The target was a Chitinophaga protein annotated as a predicted metal-dependent phosphohydrolase of the HD superfamily, possibly a single domain of it. Its site combined a polar loop with a largely hydrophobic, partly helical surface bordered by lysines.

Target sequence: MKPLILEYLWTDLCSKYTTNEALIKTSFEQLTAAYNEEGRHYHTLTHIRNMISSAYLHETLIRDKDAMLFAIFFHDVVYDATAKDNEEKSAAAAVDFLHKINFWGDEIDEVAALIMATKTHTAGDNPDTCILLDLDLEILGTNEGTYHRYTQQIRQEYAAYPDLLYNPGRKKVLRHFLEKPFIYCTETFREQLEASARKNIENEIATL

Starting minibinder, 67 residues: MSDDEEEREELLRLLERFKNNPDSLTPEEFKRLVSLVMDVFFHHFFGDDYDPSDDDDVEDLLRRFLR

This is the structural model for those sequences.
């Protein structure tokens, strides 16, 4: 992984709110350590970098860019394939950090709400929620080779589960996506990726 | 919160037993394991509680286990 661009972006973002260079450096080291944990194959700094790159490509759709970037950096900072509280713990980590840099009250609540929305994939009142959800699901609508690699990475992260348990569980999740009227929340992502995502999901279901 | 951690510990314990020796689980323990797995997977993507009582997938897995 190449964290240098991410470290620059993190430093630039945090420097708007704090002059504490040690805190900025230490917090990035903690983020890097989390996303480099043994057992992570998809939910790594590559995932974060890809979401940030796509956020910049769609920046005219984003109302609060700083809150979006903080949400992206933190949304998978806690990740355990056997736990049900990853998003709660990730949001708590974001809130703790944002208090330390004096990021202001309503904005902290917005970042926490954005992260929590990645659990339910439900949009609420904030239009930035739809954008974050679509960024998080962009991988589903990628080309067949990229999607296949993603499925292999997810399978490795769920190594705790034997195939007898993993395959029905993964299949049930994928079927739930297909049951929705739309996988993507924004018109932009629907136009670009909806058909590809549905085909990728159908192809994966056939292998499970 | 502590209920979720207790369920996670139960899941890990049943998973380890299953992986070491599937025959060490009773049919009731296997059904519990399947329910916990489905609940975690469903929570990861949708935040909704999984109801195993109506799920044909759980029954299909039980039939495989009992063969």
């Amino acid at each position: 992984m190449k964290p240098l661009i991410l470290e620059y972006l993190w430093t630039d973002l945090c420097s708007k709110y704090t002059t504490n260079e040690a805190l900025i450096k230490t917090s990035f080291e903690q983020l890097t350590a989390a996303y480099n944990e043994e057992g992570r194959h998809y939910h790594t700094l590559t995932h974060i970098r890809n979401m940030i790159s796509s956020a910049y490509l769609h920046e005219t759709l984003i109302r609060d860019k700083d809150a979006m970037l903080f949400a992206i950096f933190f949304h998978d900072v806690v990740y355990d394939a056997t736990a049900k509280d990853n998003e709660e713990k990730s949001a708590a980590a974001a809130v703790d950090f944002l208090h330390k840099i004096n990021f202001w009250g309503d904005e902290i609540d917005e970042v926490a709400a954005l992260i929590m929305a990645t659990k339910t994939h439900t949009a609420g009142d904030n239009p930035d929620t739809c954008i974050l959800l679509d960024l998080d699901l962009e991988i589903l609508g990628t080309n067949e080779g990229t999607y296949h690699r993603y499925t292999q990475q997810i399978r490795q992260e769920y190594a705790a589960y034997p195939d007898l348990l993993y395959n029905p569980g993964r299949k049930k999740v994928l079927r739930h996506f297909l049951e929705k009227p739309f996988i993507y929340c924004t018109e932009t992502f629907r136009e670009q990726l909806e058909a590809s995502a549905r085909k990728n999901i159908e192809n994966e279901i056939a292998t499970l | 919160m502590s209920d979720d951690e207790e369920e996670r510990e139960e899941l890990l314990r049943l998973l380890e037993r299953f992986k070491n020796n599937p025959d060490s689980l009773t049919p009731e323990e296997f059904k519990r394991l399947v329910s916990l797995v489905m609940d975690v997977f469903f929570h990861h993507f949708f935040g909704d509680d999984y109801d195993p009582s109506d799920d044909d997938d759980v029954e299909d897995l039980l039939r495989r286990f009992l063969r």

All structures were computed, and each effect came from comparing predicted interfaces rather than from measurement.

The binder's first helix ran from the target loop at D80–K84 to target Y161 and P162. Its second helix laid aromatic side chains against target residues from Y158 to F177, and its third reached target L164, P168 and K172. Each trial made one substitution in the working design, the best found up to that point.

Trial 1 made H43→T in the second helix, where the histidine rested against target K84. The substitution was predicted to be tolerated, and the working design stayed as it was. Threonine kept the contact, although binder Y50 parted from target K172, so the imidazole ring appeared dispensable.

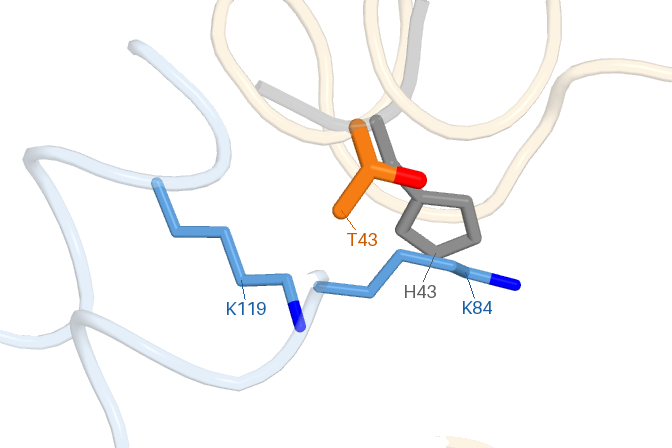
H43→T beside target K84 and K119, with the old side chain in gray, the new one in orange and target residues in blue. The close-ups each come from a single predicted structure, whose polar contacts are dashed; the text goes by what most predictions agree on, which may be fewer bonds.

Trial 2 introduced L15→F at a first-helix leucine that lay against target Y161. This change was expected to hurt. The variant could not be placed with confidence, leaving its contacts unknown, but a rigid ring may have fitted poorly in a space suited to leucine.

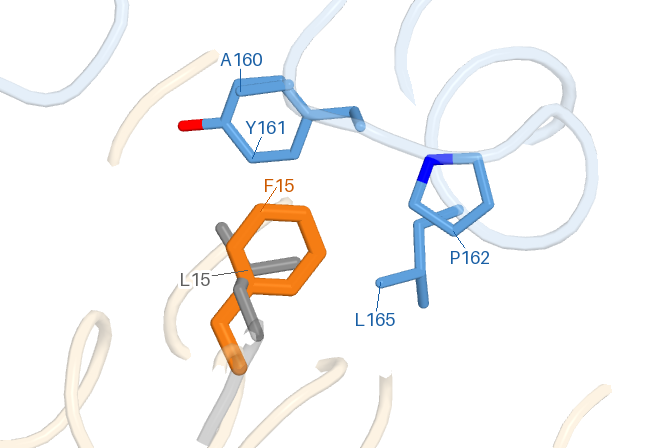
L15→F with target A160, Y161, P162 and L165.

In trial 3, L61→R put a charge where the third helix met target L164 and P168. It was predicted to be harmless, though not an improvement. Arginine retained only P168, and the binder shifted, losing contacts that included the salt bridge from its D55 to target K172. The arginine's aliphatic stem may have partly stood in for leucine.

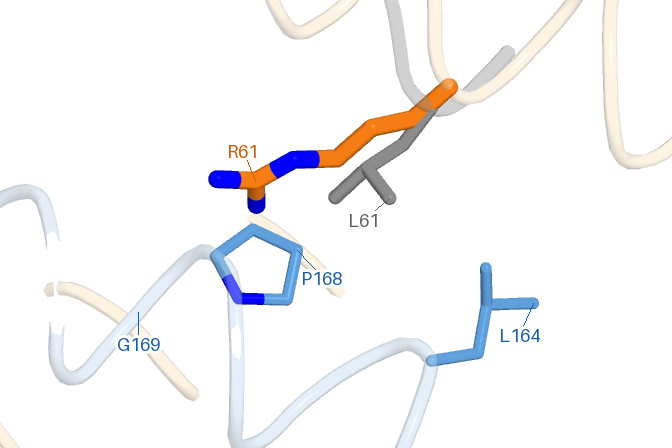
L61→R with target L164, P168 and G169.

Trial 4, F18→I, replaced a first-helix ring that covered target P162 and L164. The effect was computed to be neutral. Isoleucine only grazed both residues, and binder K19 drew away from target P162, which suggested that close packing at this edge contributed little.

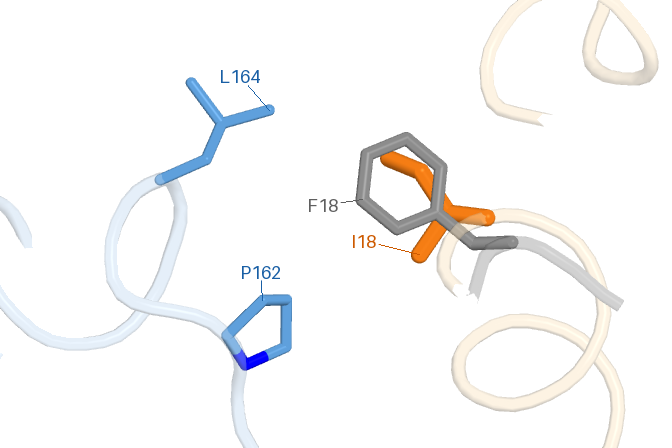
F18→I near target P162 and L164.

Binder L11, in the first helix, made only glancing contact with target T82 and Y161 before trial 5 applied L11→V. The substitution was predicted to be damaging. Valine had no consistent contact with the target, so leucine's reach may have mattered more than its light touch implied.

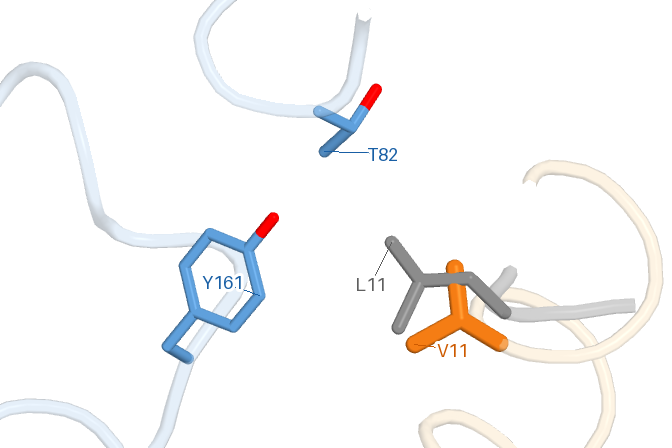
L11→V near target T82 and Y161.

Trial 6 made V37→L in the second helix, where valine sat against target Y161 and L165. The result was computed to be strongly unfavorable. No reliable binding arrangement emerged, and one possible reason was that this closely fitted position had no room for a longer side chain.

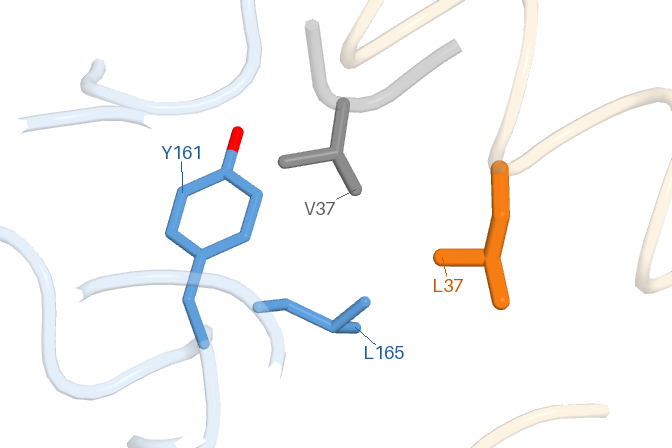
V37→L laid onto the earlier design's pose, with target Y161 and L165.

In trial 7, L12→P replaced a first-helix leucine that contacted target T82. Proline was predicted to be tolerated but was not adopted. It only brushed T82, while binder R8 lost its hydrogen bond to that residue and binder D4 its salt bridge to target K84. Given these losses and proline's tendency to disturb helices, the contacts did not explain the tolerance.

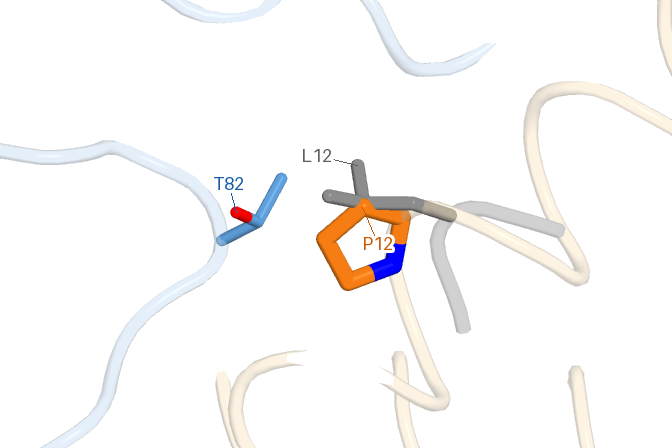
L12→P beside target T82.

Trial 8 introduced D56→P at the start of the third helix, where aspartate had no persistent target contact. This was predicted to be advantageous, and P56 entered the working design. Proline made no lasting contact either, so the benefit was probably indirect. Its constrained backbone often suits the first turn of a helix, and it also removed a charge from a crowded acidic stretch.

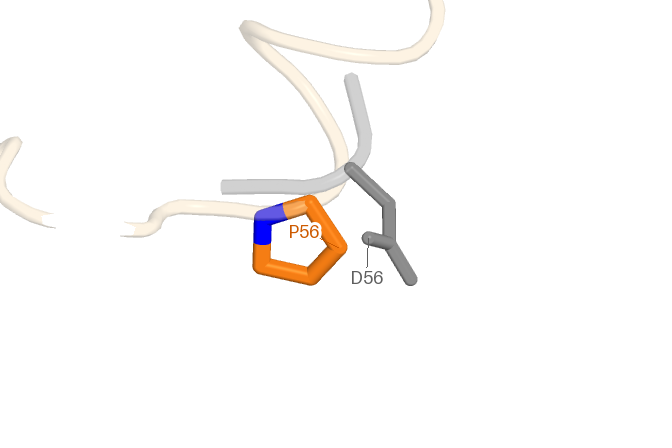
D56→P, with no target residue close enough to be drawn.

Trial 9, G47→E, altered the loop after the second helix, where glycine formed a backbone-to-backbone hydrogen bond with target K119. It was expected to hurt severely. The model could not settle on a trustworthy complex. Glycine adopts backbone angles that are costly for other residues, and the loop may have needed these to approach the target.

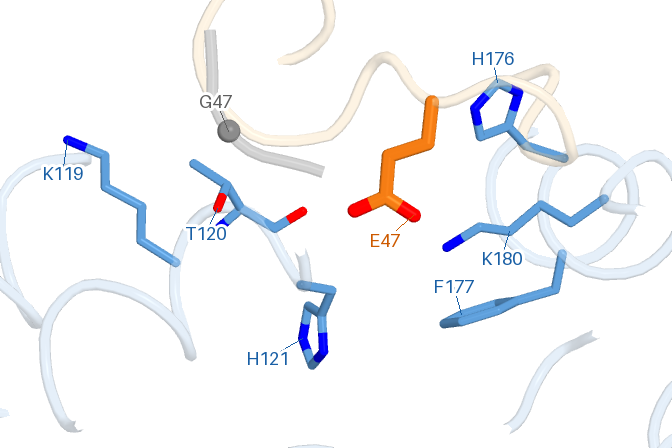
G47→E laid onto the earlier design's pose, with target residues including K119, T120 and H121.

Trial 10 made L11→I, at a leucine that touched target Y161 in the working design. Isoleucine was predicted to be harmful. It only skimmed target T82 and Y161, and losses elsewhere included a hydrogen bond from binder H43 to target K119. Together with valine, this suggested that branching close to the backbone suited the position poorly, through either shape or lower helix propensity.

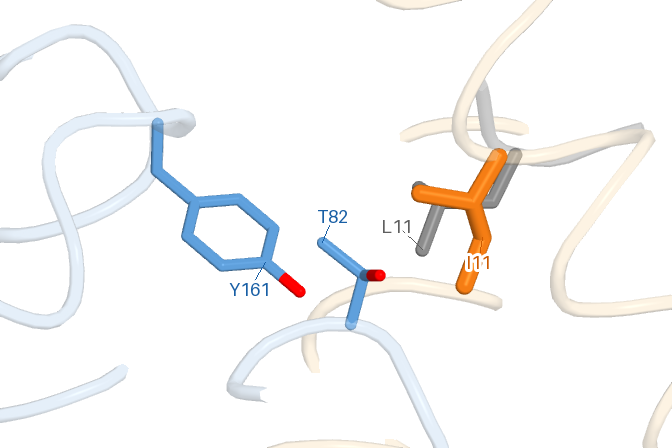
L11→I near target T82 and Y161.

In trial 11, L15→H exchanged another leucine resting on target Y161. The change was predicted to be highly damaging. Histidine contacted target A160 and Y161 and hydrogen-bonded to the A160 backbone, but binder K19 lost its own bond to that backbone and its contact with target P162. The new bond thus seemed merely a trade, and, as with phenylalanine, a flat ring was apparently a poor replacement for leucine.

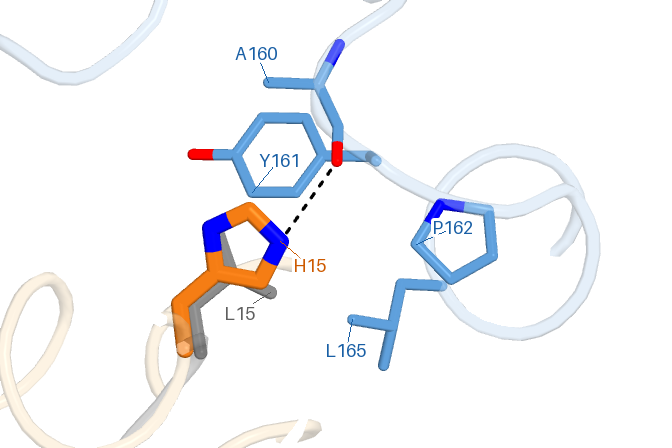
L15→H with target A160, Y161, P162 and L165.

Trial 12 introduced F45→R near the end of the second helix, where phenylalanine leaned on target V173. It was computed to be unfavorable. Arginine reached target V173 and F177 and hydrogen-bonded to target H121, but the backbone bond between binder G47 and target K119 disappeared. Accommodating a long, charged side chain may have displaced the adjacent loop.

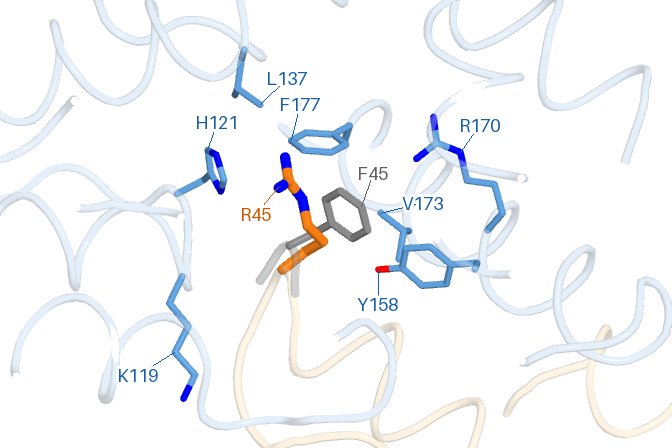
F45→R among target residues including K119, H121, V173 and F177.

Trial 13 made F45→N, replacing the same ring against target V173. Asparagine was predicted to be helpful and was carried forward with P56. It kept the V173 contact and regained a backbone hydrogen bond to target H121 seen in the starting design, although binder F42 lost touch with target K172 and V173. A compact, neutral residue perhaps let the helix end settle without disturbing the loop.

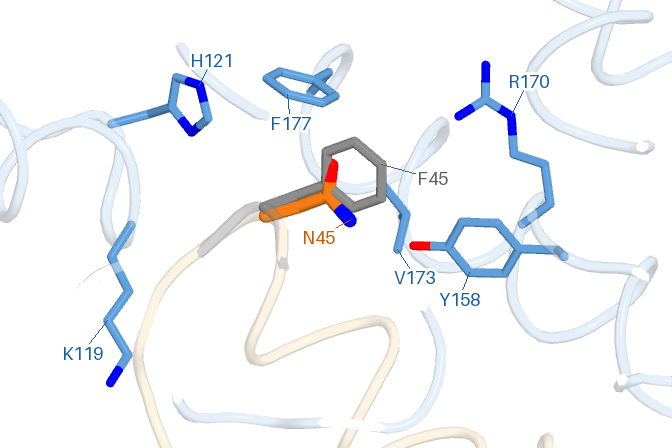
F45→N among target residues including H121, Y158, R170 and V173.

Trial 14 applied V37→L to the design now containing N45 and P56, in which valine still met target Y161 and L165. Once again the substitution was predicted to be very harmful. Leucine was modelled against both residues, and only the contact of binder F30 with target L164 was lost. That hardly accounted for so large a penalty, although crowding remained plausible in both backgrounds.

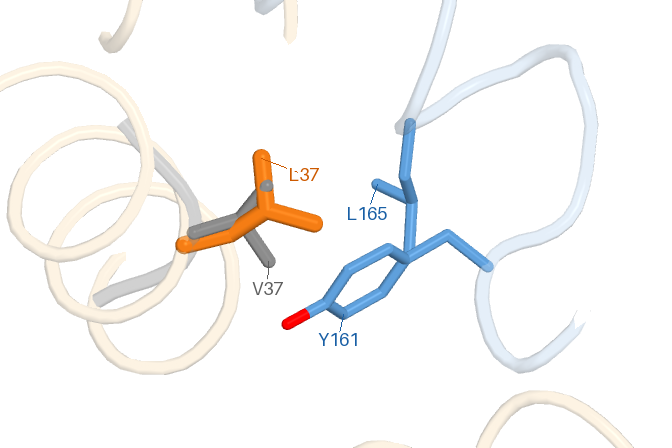
V37→L with target Y161 and L165.

In trial 15, V40→T placed a hydroxyl where the second helix touched target T82 and K84. It was expected to make little difference, and valine was retained. Threonine kept only T82, while binder H44 exchanged its contact with target A81 for one with target Y79 and a hydrogen bond to target N86. The similar shapes of valine and threonine probably allowed gains and losses to balance.

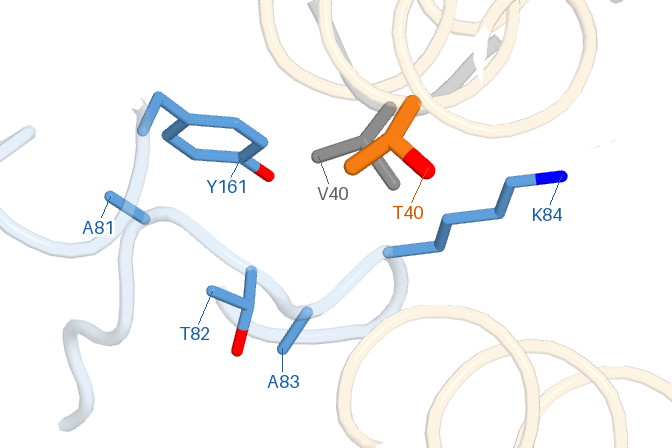
V40→T with target A81, T82, A83, K84 and Y161.

Trial 16, M38→Y, changed a second-helix methionine lying against target P168 and K172. The substitution was computed to be favorable, and Y38 joined the working design. Tyrosine kept both contacts and added target G169, while binder F42 recovered target K172 and V173. A broad ring likely suited the shallow surface that proline and glycine left on the target helix.

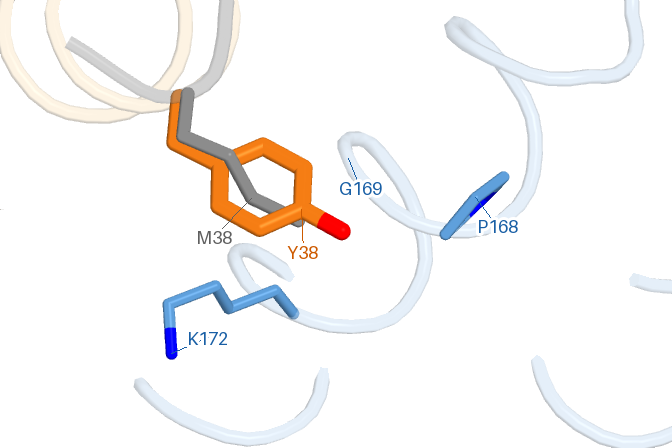
M38→Y with target P168, G169 and K172.

Trial 17 made L61→F in the third helix, where leucine now contacted only target P168. Phenylalanine was expected to hurt, so leucine stayed. The ring touched target L164 as well as P168, and the contacts alone gave no reason for the penalty. Since flexible arginine had been tolerated in an earlier background, rigid bulk may have been the difficulty.

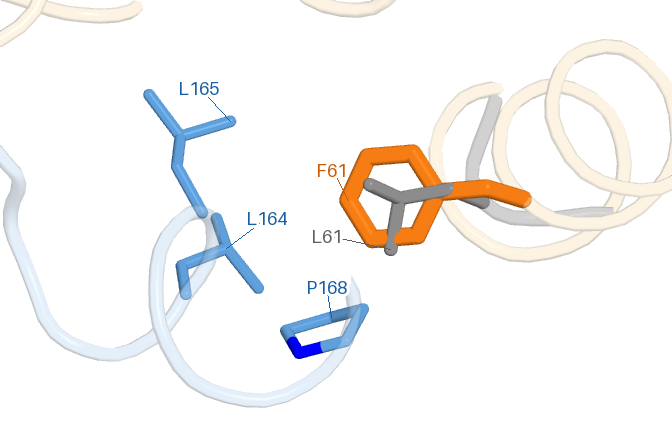
L61→F with target L164, L165 and P168.

The best design overall combined M38→Y, F45→N and D56→P. Together these substitutions were predicted to be highly advantageous relative to the start, and the interface was modelled with confidence.

Final sequence: MSDDEEEREELLRLLERFKNNPDSLTPEEFKRLVSLVYDVFFHHNFGDDYDPSDDPDVEDLLRRFLR

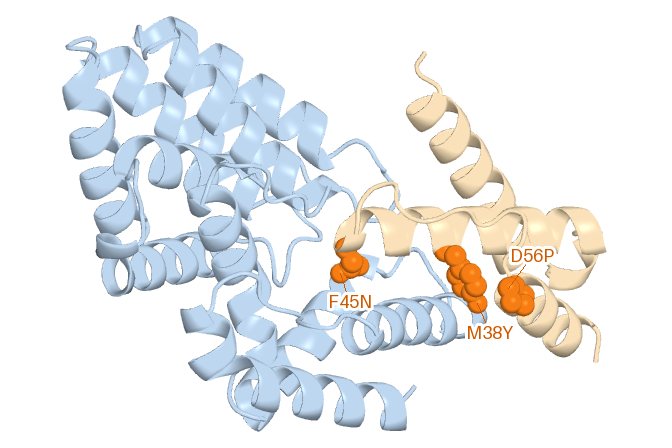
The whole final complex, with the target in pale blue, the binder in pale orange and the side chains of binder Y38, N45 and P56 as orange spheres.

Taken together, the predictions favored a closely fitted hydrophobic center around target Y161 and L165, supplied by leucines at binder positions 11 and 15 and valine at 37. Beside it, they favored tyrosine at binder position 38 over target P168 and G169, compact asparagine at 45 near target H121, glycine at 47 against the target K119 backbone, and proline at 56 to begin the third helix. The modelled interface also rested on the rings of binder F41, F42, H44 and F46, on binder R8 paired with target D80, and on acidic residues facing target K84 and K172, although none of these was varied.

Binder positions 12, 18, 40, 43 and 61 each accepted a substitution with little predicted effect. The changes to avoid, on this computed evidence, were β-branched residues at 11, rings at 15, a longer side chain at 37, arginine at 45, glutamate at 47 and phenylalanine at 61. The predictions appeared to favor side chains that matched the local shape and preserved backbone hydrogen bonds over those that merely added contacts.